Researcher: The target is a bacterial CHRD domain-containing protein.

Target sequence: MKLGHKPLSFLTTTVFAAFLLISATSQAQIETYRARLSPMPTTPQTVTTITGEGEVLLTLNGHTLSIQGKFEGMSSVATMAHIHNGPPAQPGPVIHQLGVSSASAGEINAELELTDQQITALRNNSLYIQIHSGNNPPGELRGWIFARN

Starting minibinder sequence: MRTKKYEDEDYILIVGKDEDYIDANLLDNDDLIALFVIIFKNGTIRAGFYDGNNENLSEEEKEKIKKEKKEIYLKYIKKKLGDIKKFFKEDD

The predicted pose of the binder on its target:
């Protein structure tokens, strides 16, 4: 009868705490933005009569930017609306076309897919909205987009 | 009130207020070139020329005027800042 074995193989030095995959459900973070549209002085003939204004609300969900806005008091019917990329108060190139009512008062709308660079520009207050009209083809109303807190 | 217009023989100035900033459009009546300005709550000012509809000037002429007049336009707007802030404060 031989008992040469050590009964001491006990110390469970390898108790794995199971790595709980903590699925932090990252809720999609909705970001909200606003642009106030104000007059752009445009020609000698129209500069004293431009009194329009607008408000545009924007919601960023992932890469999708949803745009709902209104405007009034245009000197003539709106013809086009765009988003431009430019730092605050500094004009820049068109990056998106927007839906706009062909009227002197109406709505702006779009649902857009933004690139990562365009989202960075949005978050850096470097996107603006511009409405064009028959009387003011270069633009009549404009506003930079800022986050709502 | 969300907008205010100031006029004199040299300039038309249209200002508006938002929760986070004041904006201003300054048109020079003589040159028909405008400066757009955003004035943030912390006092930071950002300015850019309007690339608008002045058909009577070449691009070279426009750039010369912008270079010569930028500080004059900014000085005018800054001189008005007290009145602009007072106007919007009274509406709040």
């Amino acid at each position: 009868m031989k008992l040469g074995h050590k009964p001491l193989s006990f110390l469970t030095t390898t108790v794995f705490a199971a790595f709980l995959l903590i699925s932090a459900t990252s809720q999609a973070q909705i970001e909200t933005y606003r642009a106030r549209l104000s007059p752009m002085p445009t020609t000698p003939q129209t500069v004293t009569t431009i009194t329009g204004e607008g408000e545009v609300l924007l919601t960023l969900n992932g890469h999708t930017l949803s745009i709902q806005g209104k405007f009034e008091g245009m000197s003539s019917v709106a013809t086009m609306a765009h988003i431009h990329n430019g730092p605050p108060a500094q004009p820049g190139p068109v990056i998106h076309q927007l839906g706009v009512s062909s009227a002197s008062a109406g709505e702006i709308n779009a649902e857009l897919e933004l690139t990562d660079q365009q989202i960075t520009a949005l978050r850096n207050n470097s996107l603006y909205i511009q409405i064009h009209s028959g009387n003011n083809p270069p633009g009549e109303l404009r506003g930079w987009i800022f986050a709502r807190n | 009130m969300r907008t205010k217009k100031y006029e004199d023989e040299d300039y038309i100035l249209i200002v508006g207020k938002d929760e986070d900033y004041i904006d201003a459009n300054l048109l020079d009546n003589d040159d028909l070139i405008a400066l757009f300005v955003i004035i943030f709550k912390n006092g930071t000012i950002r300015a850019g020329f309007y690339d608008g509809n002045n058909e009577n000037l070449s691009e070279e002429e426009k750039e010369k005027i912008k270079k010569e007049k930028k500080e004059i336009y900014l000085k005018y707007i800054k001189k008005k800042l007290g009145d602009i802030k007072k106007f919007f404060k009274e509406d709040d």

Modeller: All structures and outcomes here are computed predictions, and none is a laboratory measurement.

Researcher: What does E7N do in the binder's first strand?

Modeller: It is predicted to be very harmful. E7 only grazes target T48, yet with asparagine there the binder has no reliable placement. Losing a negative charge may matter, but so faint a contact does not explain the result.

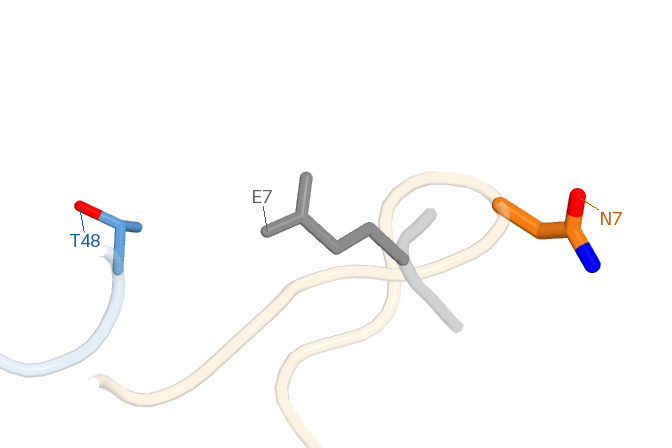
E7N near target T48, with the variant laid onto the starting pose; in all close-ups the old side chain is gray, the new one orange and target residues blue. Dashes in these pictures mark polar contacts in a single prediction; only those that persist from model to model count as bonds in the text.

Researcher: How about A47R and Y50K together, in strand 5?

Modeller: This variant is expected to be a much weaker binder than its parent, the best design so far, which is still the starting one. Binder A47 brushes target A89 and Q90, while Y50 lies against target M40, P41 and T42. With both replaced, no dependable complex emerges. Losing the ring or adding two positive charges near the target's arginines could be responsible, and the pair cannot separate these possibilities.

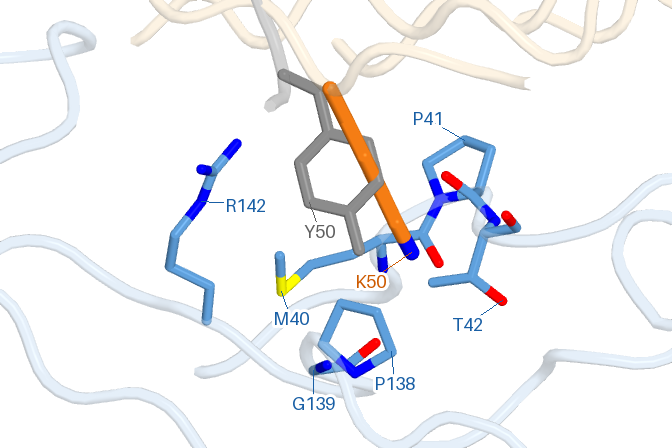
Y50K laid onto the parent's pose, with target M40, P41, T42, P138, G139 and R142.

Researcher: And D23S in strand 3?

Modeller: It is predicted to diminish binding sharply. D23 forms a salt bridge with target R36 and a hydrogen bond with target S38, whereas the serine variant finds no convincing pose. Serine can hydrogen bond, but it is probably too short or lacks a needed charge.

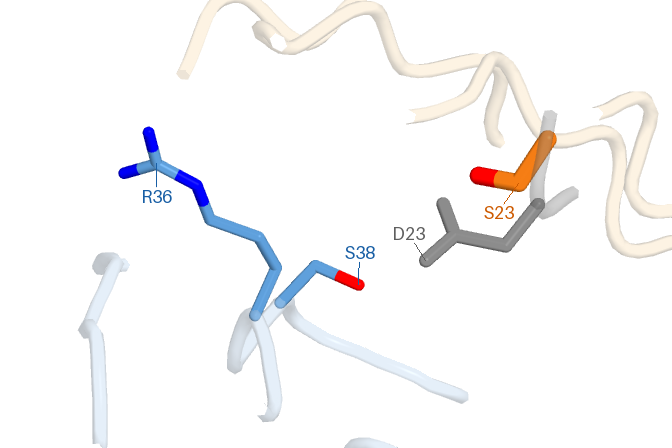
D23S with target R36 and S38.

Researcher: What happens with R46Y in strand 5?

Modeller: R46Y is predicted to be very helpful, and this variant becomes the parent. Both side chains rest on target P88, but a flat aromatic ring may suit proline better, and the substitution removes a positive charge. Elsewhere, binder R2 no longer sits near the like charge of target R34, and binder I38 loses touch with P88. Better ring stacking and less repulsion are plausible reasons, though the contacts alone do not settle it.

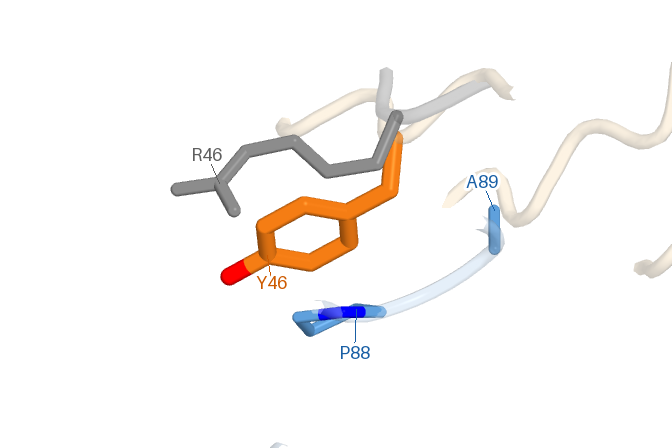
R46Y with target P88 and A89.

Researcher: What about two loop substitutions, D18L and N53P?

Modeller: Together they are predicted to be strongly harmful, leaving the binder's position uncertain. D18 makes a salt bridge with target R34 and leans on target R36, while binder N53 only skims target T42 and P138 in this parent. Leucine cannot make that bridge and proline restricts the backbone, so either could contribute.

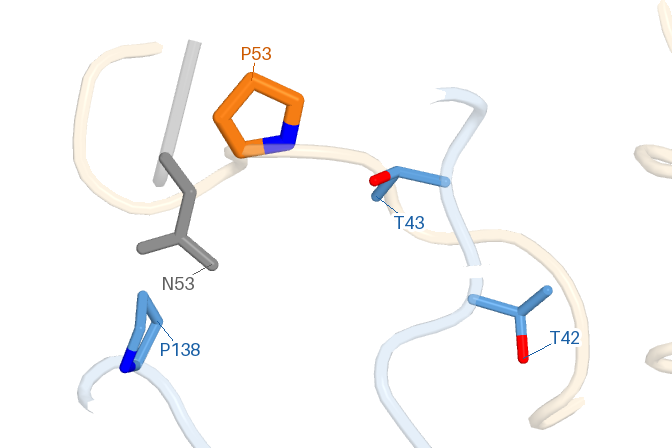
N53P with target T42, T43 and P138.

Researcher: How does Y21E fare in strand 3?

Modeller: A far weaker binder is expected. Y21 sits against target F146, and the glutamate variant has no trustworthy arrangement on the target. Although arginines lie nearby, an acid seems a poor replacement for a ring that covers a hydrophobic side chain.

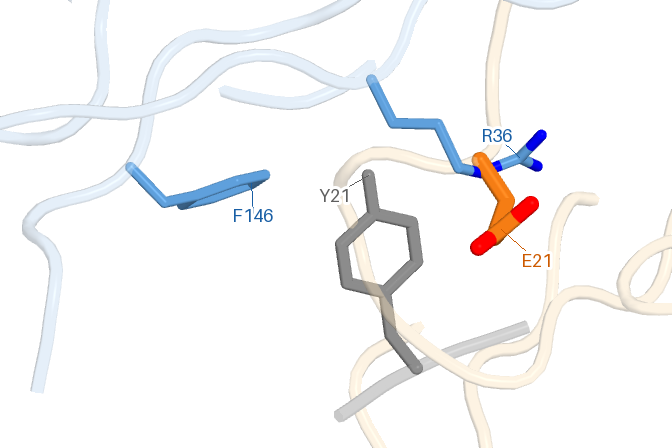
Y21E laid onto the parent's pose, with target R36 and F146.

Researcher: Suppose the loop residues change by M1Y and D18Y.

Modeller: That is predicted to diminish binding greatly. Binder M1 and D18 both touch target R36, and D18 also pairs with target R34. The two tyrosines yield no well-defined complex. Both variants that remove D18 fare badly, which suggests its charge matters, but each carries a second substitution.

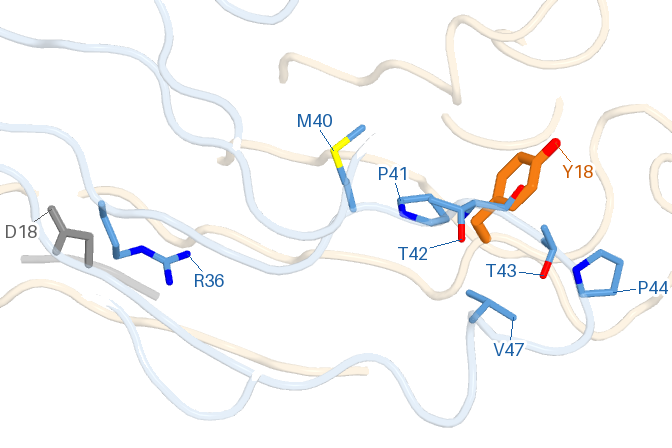
D18Y laid onto the parent's pose, with target R36, M40, P41, T42, T43, P44 and V47.

Researcher: What does F40Y do in strand 4?

Modeller: It is predicted to be markedly harmful. Binder F40 contacts target F146, and the tyrosine still does, so the contacts do not account for the drop. The added hydroxyl may be crowded or lack a hydrogen-bonding partner.

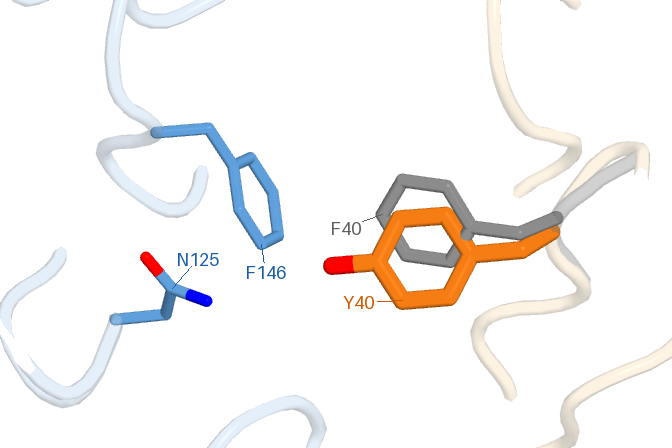
F40Y with target N125 and F146.

Researcher: And Y50I on its own?

Modeller: This one is expected to be a much weaker binder. In this parent, Y50 lies against target M40, and with isoleucine the binder is no longer placed reliably. Hydrophobicity alone is apparently insufficient. The reach or flat face of tyrosine may be needed, which also fits the earlier variant containing Y50K.

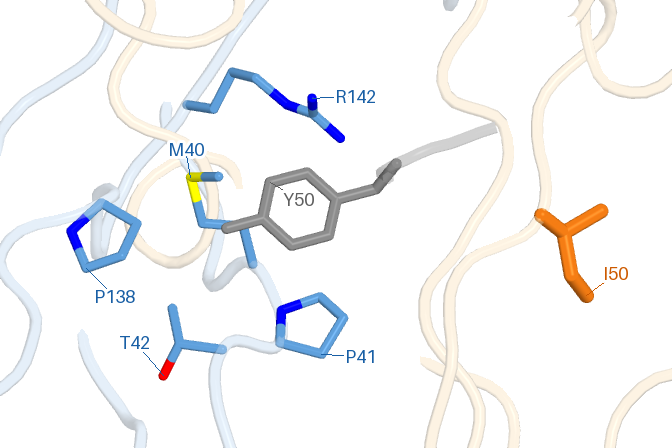
Y50I laid onto the parent's pose, with target M40, P41, T42, P138 and R142.

Researcher: How about N25L in strand 3?

Modeller: It is predicted to be harmless but no real gain, so the parent stays. N25 hydrogen bonds to the backbone of target P39 and touches target P41, and leucine keeps only the P41 contact. Meanwhile, binder F36 meets target M40, and binder Y50 reaches target P91 and hydrogen bonds to target R142. These gains may offset the lost bond.

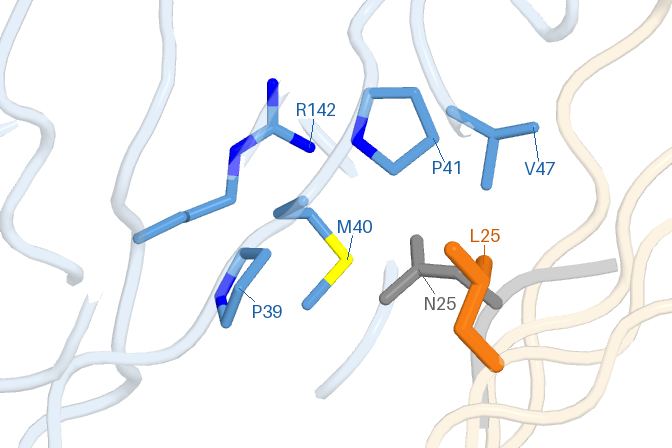
N25L with target P39, M40, P41, V47 and R142.

Researcher: What is the outcome of Y21M?

Modeller: Y21M is predicted to diminish binding severely. The parent's tyrosine meets target F146, while the methionine variant has no credible docking position. Since both a charged and a flexible hydrophobic replacement fare poorly, the site probably prefers an aromatic ring.

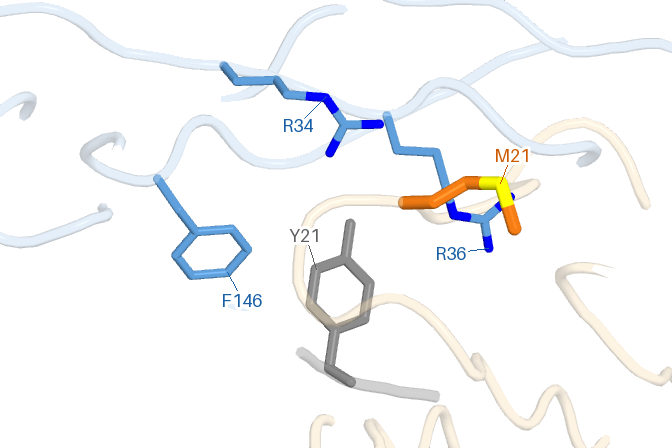
Y21M laid onto the parent's pose, with target R34, R36 and F146.

Researcher: And I38K in strand 4?

Modeller: It is predicted to be highly harmful. I38 nestles against target A89, W144 and F146, and with lysine no clear binding mode remains. Burying a charge in this hydrophobic patch would likely be costly.

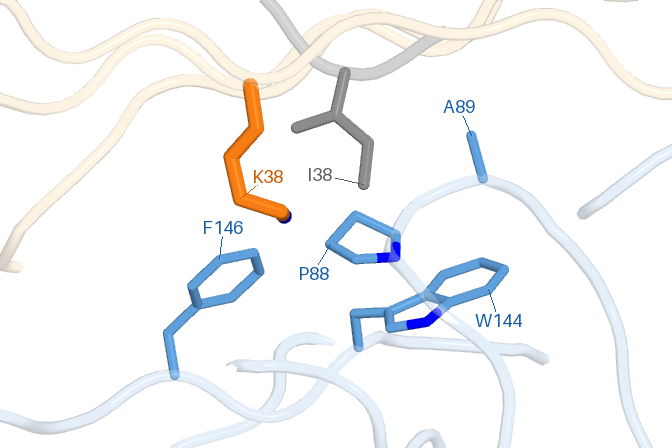
I38K with target P88, A89, W144 and F146.

Researcher: What follows from L27N in strand 3?

Modeller: The variant is expected to be a substantially weaker binder. L27 rests against target P41, but the asparagine version does not settle convincingly on the target. Although the two side chains are similar in size, a polar amide is presumably a worse match for the nonpolar proline ring.

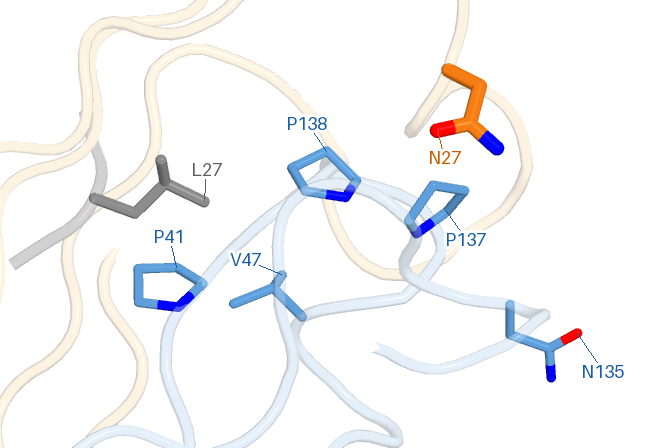
L27N laid onto the parent's pose, with target P41, V47, N135, P137 and P138.

Researcher: How does F49I compare, in strand 5?

Modeller: It is predicted to leave binding essentially unchanged, and it is not carried forward. F49 only grazes target P91, and isoleucine makes no consistent target contact. Elsewhere, binder T3 gains hydrogen bonds to target R36 and E53, binder E19 gains a salt bridge with target R148, and binder Y50 leaves target M40. Position 49 seems to contribute little directly.

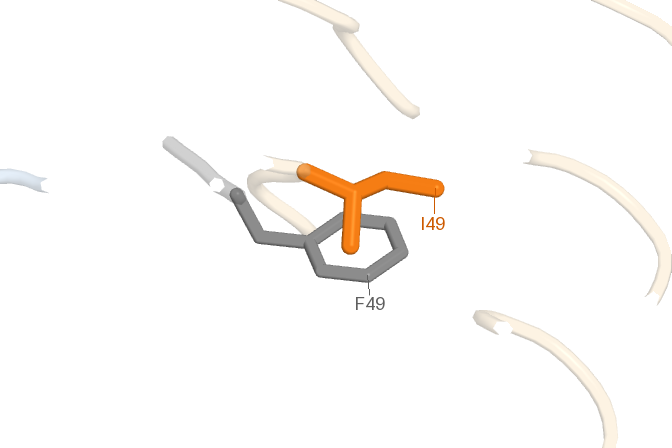
F49I, with no target residue close enough to be drawn.

Researcher: What about T3I in strand 1 together with G52Y in a loop?

Modeller: The pair is predicted to boost binding, and this variant becomes the parent. Binder T3 has only a faint contact with target P39, whereas isoleucine fits against P39 and T51. Binder G52 has no lasting target contact, while tyrosine covers target P41 and T42. Binder A34 and Y50 also gain contact with P41. Greater nonpolar coverage of this proline-rich loop probably helps, but neither substitution can be credited alone.

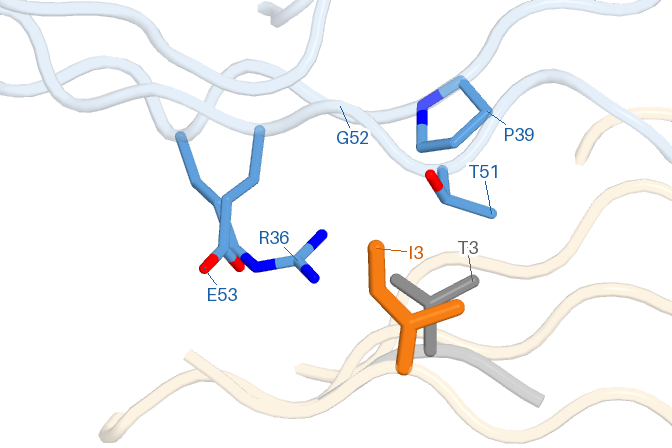
T3I with target R36, P39, T51, G52 and E53.

Researcher: And D23E in strand 3?

Modeller: It is predicted to be helpful and is kept. Glutamate retains the hydrogen bond to target S38 and adds contact with target M40, but gives up the salt bridge with target R36. Binder I14 also reaches M40, and binder M1 touches S38 and makes a backbone hydrogen bond to target E53. In exchange, binder N25, L27 and A34 lose their respective contacts with the target's P39 backbone, V47 and P41. The bridge itself thus seems dispensable. Taken with D23S, this suggests that reach or negative charge is what counts here.

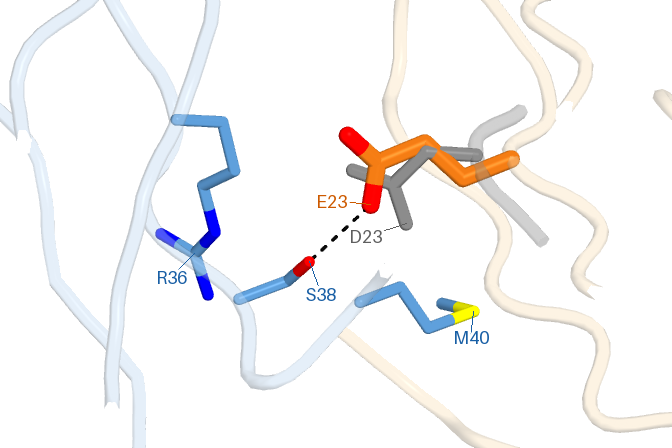
D23E with target R36, S38 and M40.

Researcher: Which design is best overall?

Modeller: The one carrying R46Y, T3I, G52Y and D23E. It is expected to be a much stronger binder than the starting design, and its interface is predicted with confidence.

Final sequence: MRIKKYEDEDYILIVGKDEDYIEANLLDNDDLIALFVIIFKNGTIYAGFYDYNNENLSEEEKEKIKKEKKEIYLKYIKKKLGDIKKFFKEDD

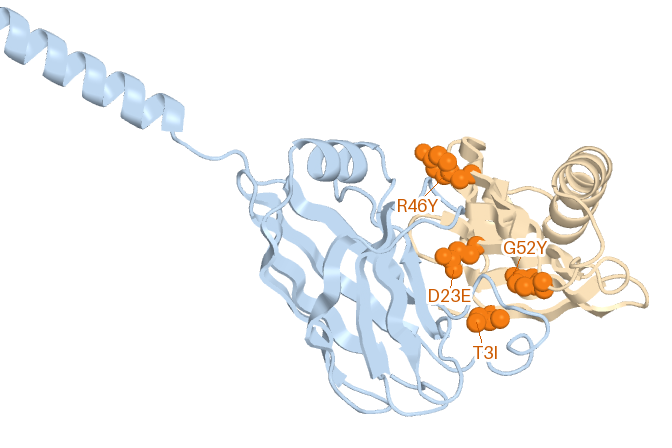
The final complex, with the target pale blue, the binder pale orange and side chains that differ from the start as orange spheres.

Researcher: What does this target want from a binder?

Modeller: The predictions favor nonpolar coverage of two regions. At the patch formed by target P88, A89, W144 and F146, they favor aromatic rings at binder Y21, F40 and Y46, with hydrophobic I38 and F36 alongside. Along the target loop from P39 to I50, they favor hydrophobic binder residues I3, I12, I14 and L27 and the rings of Y50 and Y52, although I3 and Y52 are supported only as a pair.

For polar contacts, they favor glutamate at binder position 23, hydrogen bonded to target S38. Binder D18 and E19 supply acids for target R34 and R148, though neither is tested alone. Binder positions 25 and 49 each tolerate the hydrophobic replacement tried.

The predictions argue against lysine at binder position 38, asparagine at 7 or 27, serine at 23 and losing the ring at 21 or 50. Even an added hydroxyl at position 40 is strongly disfavored.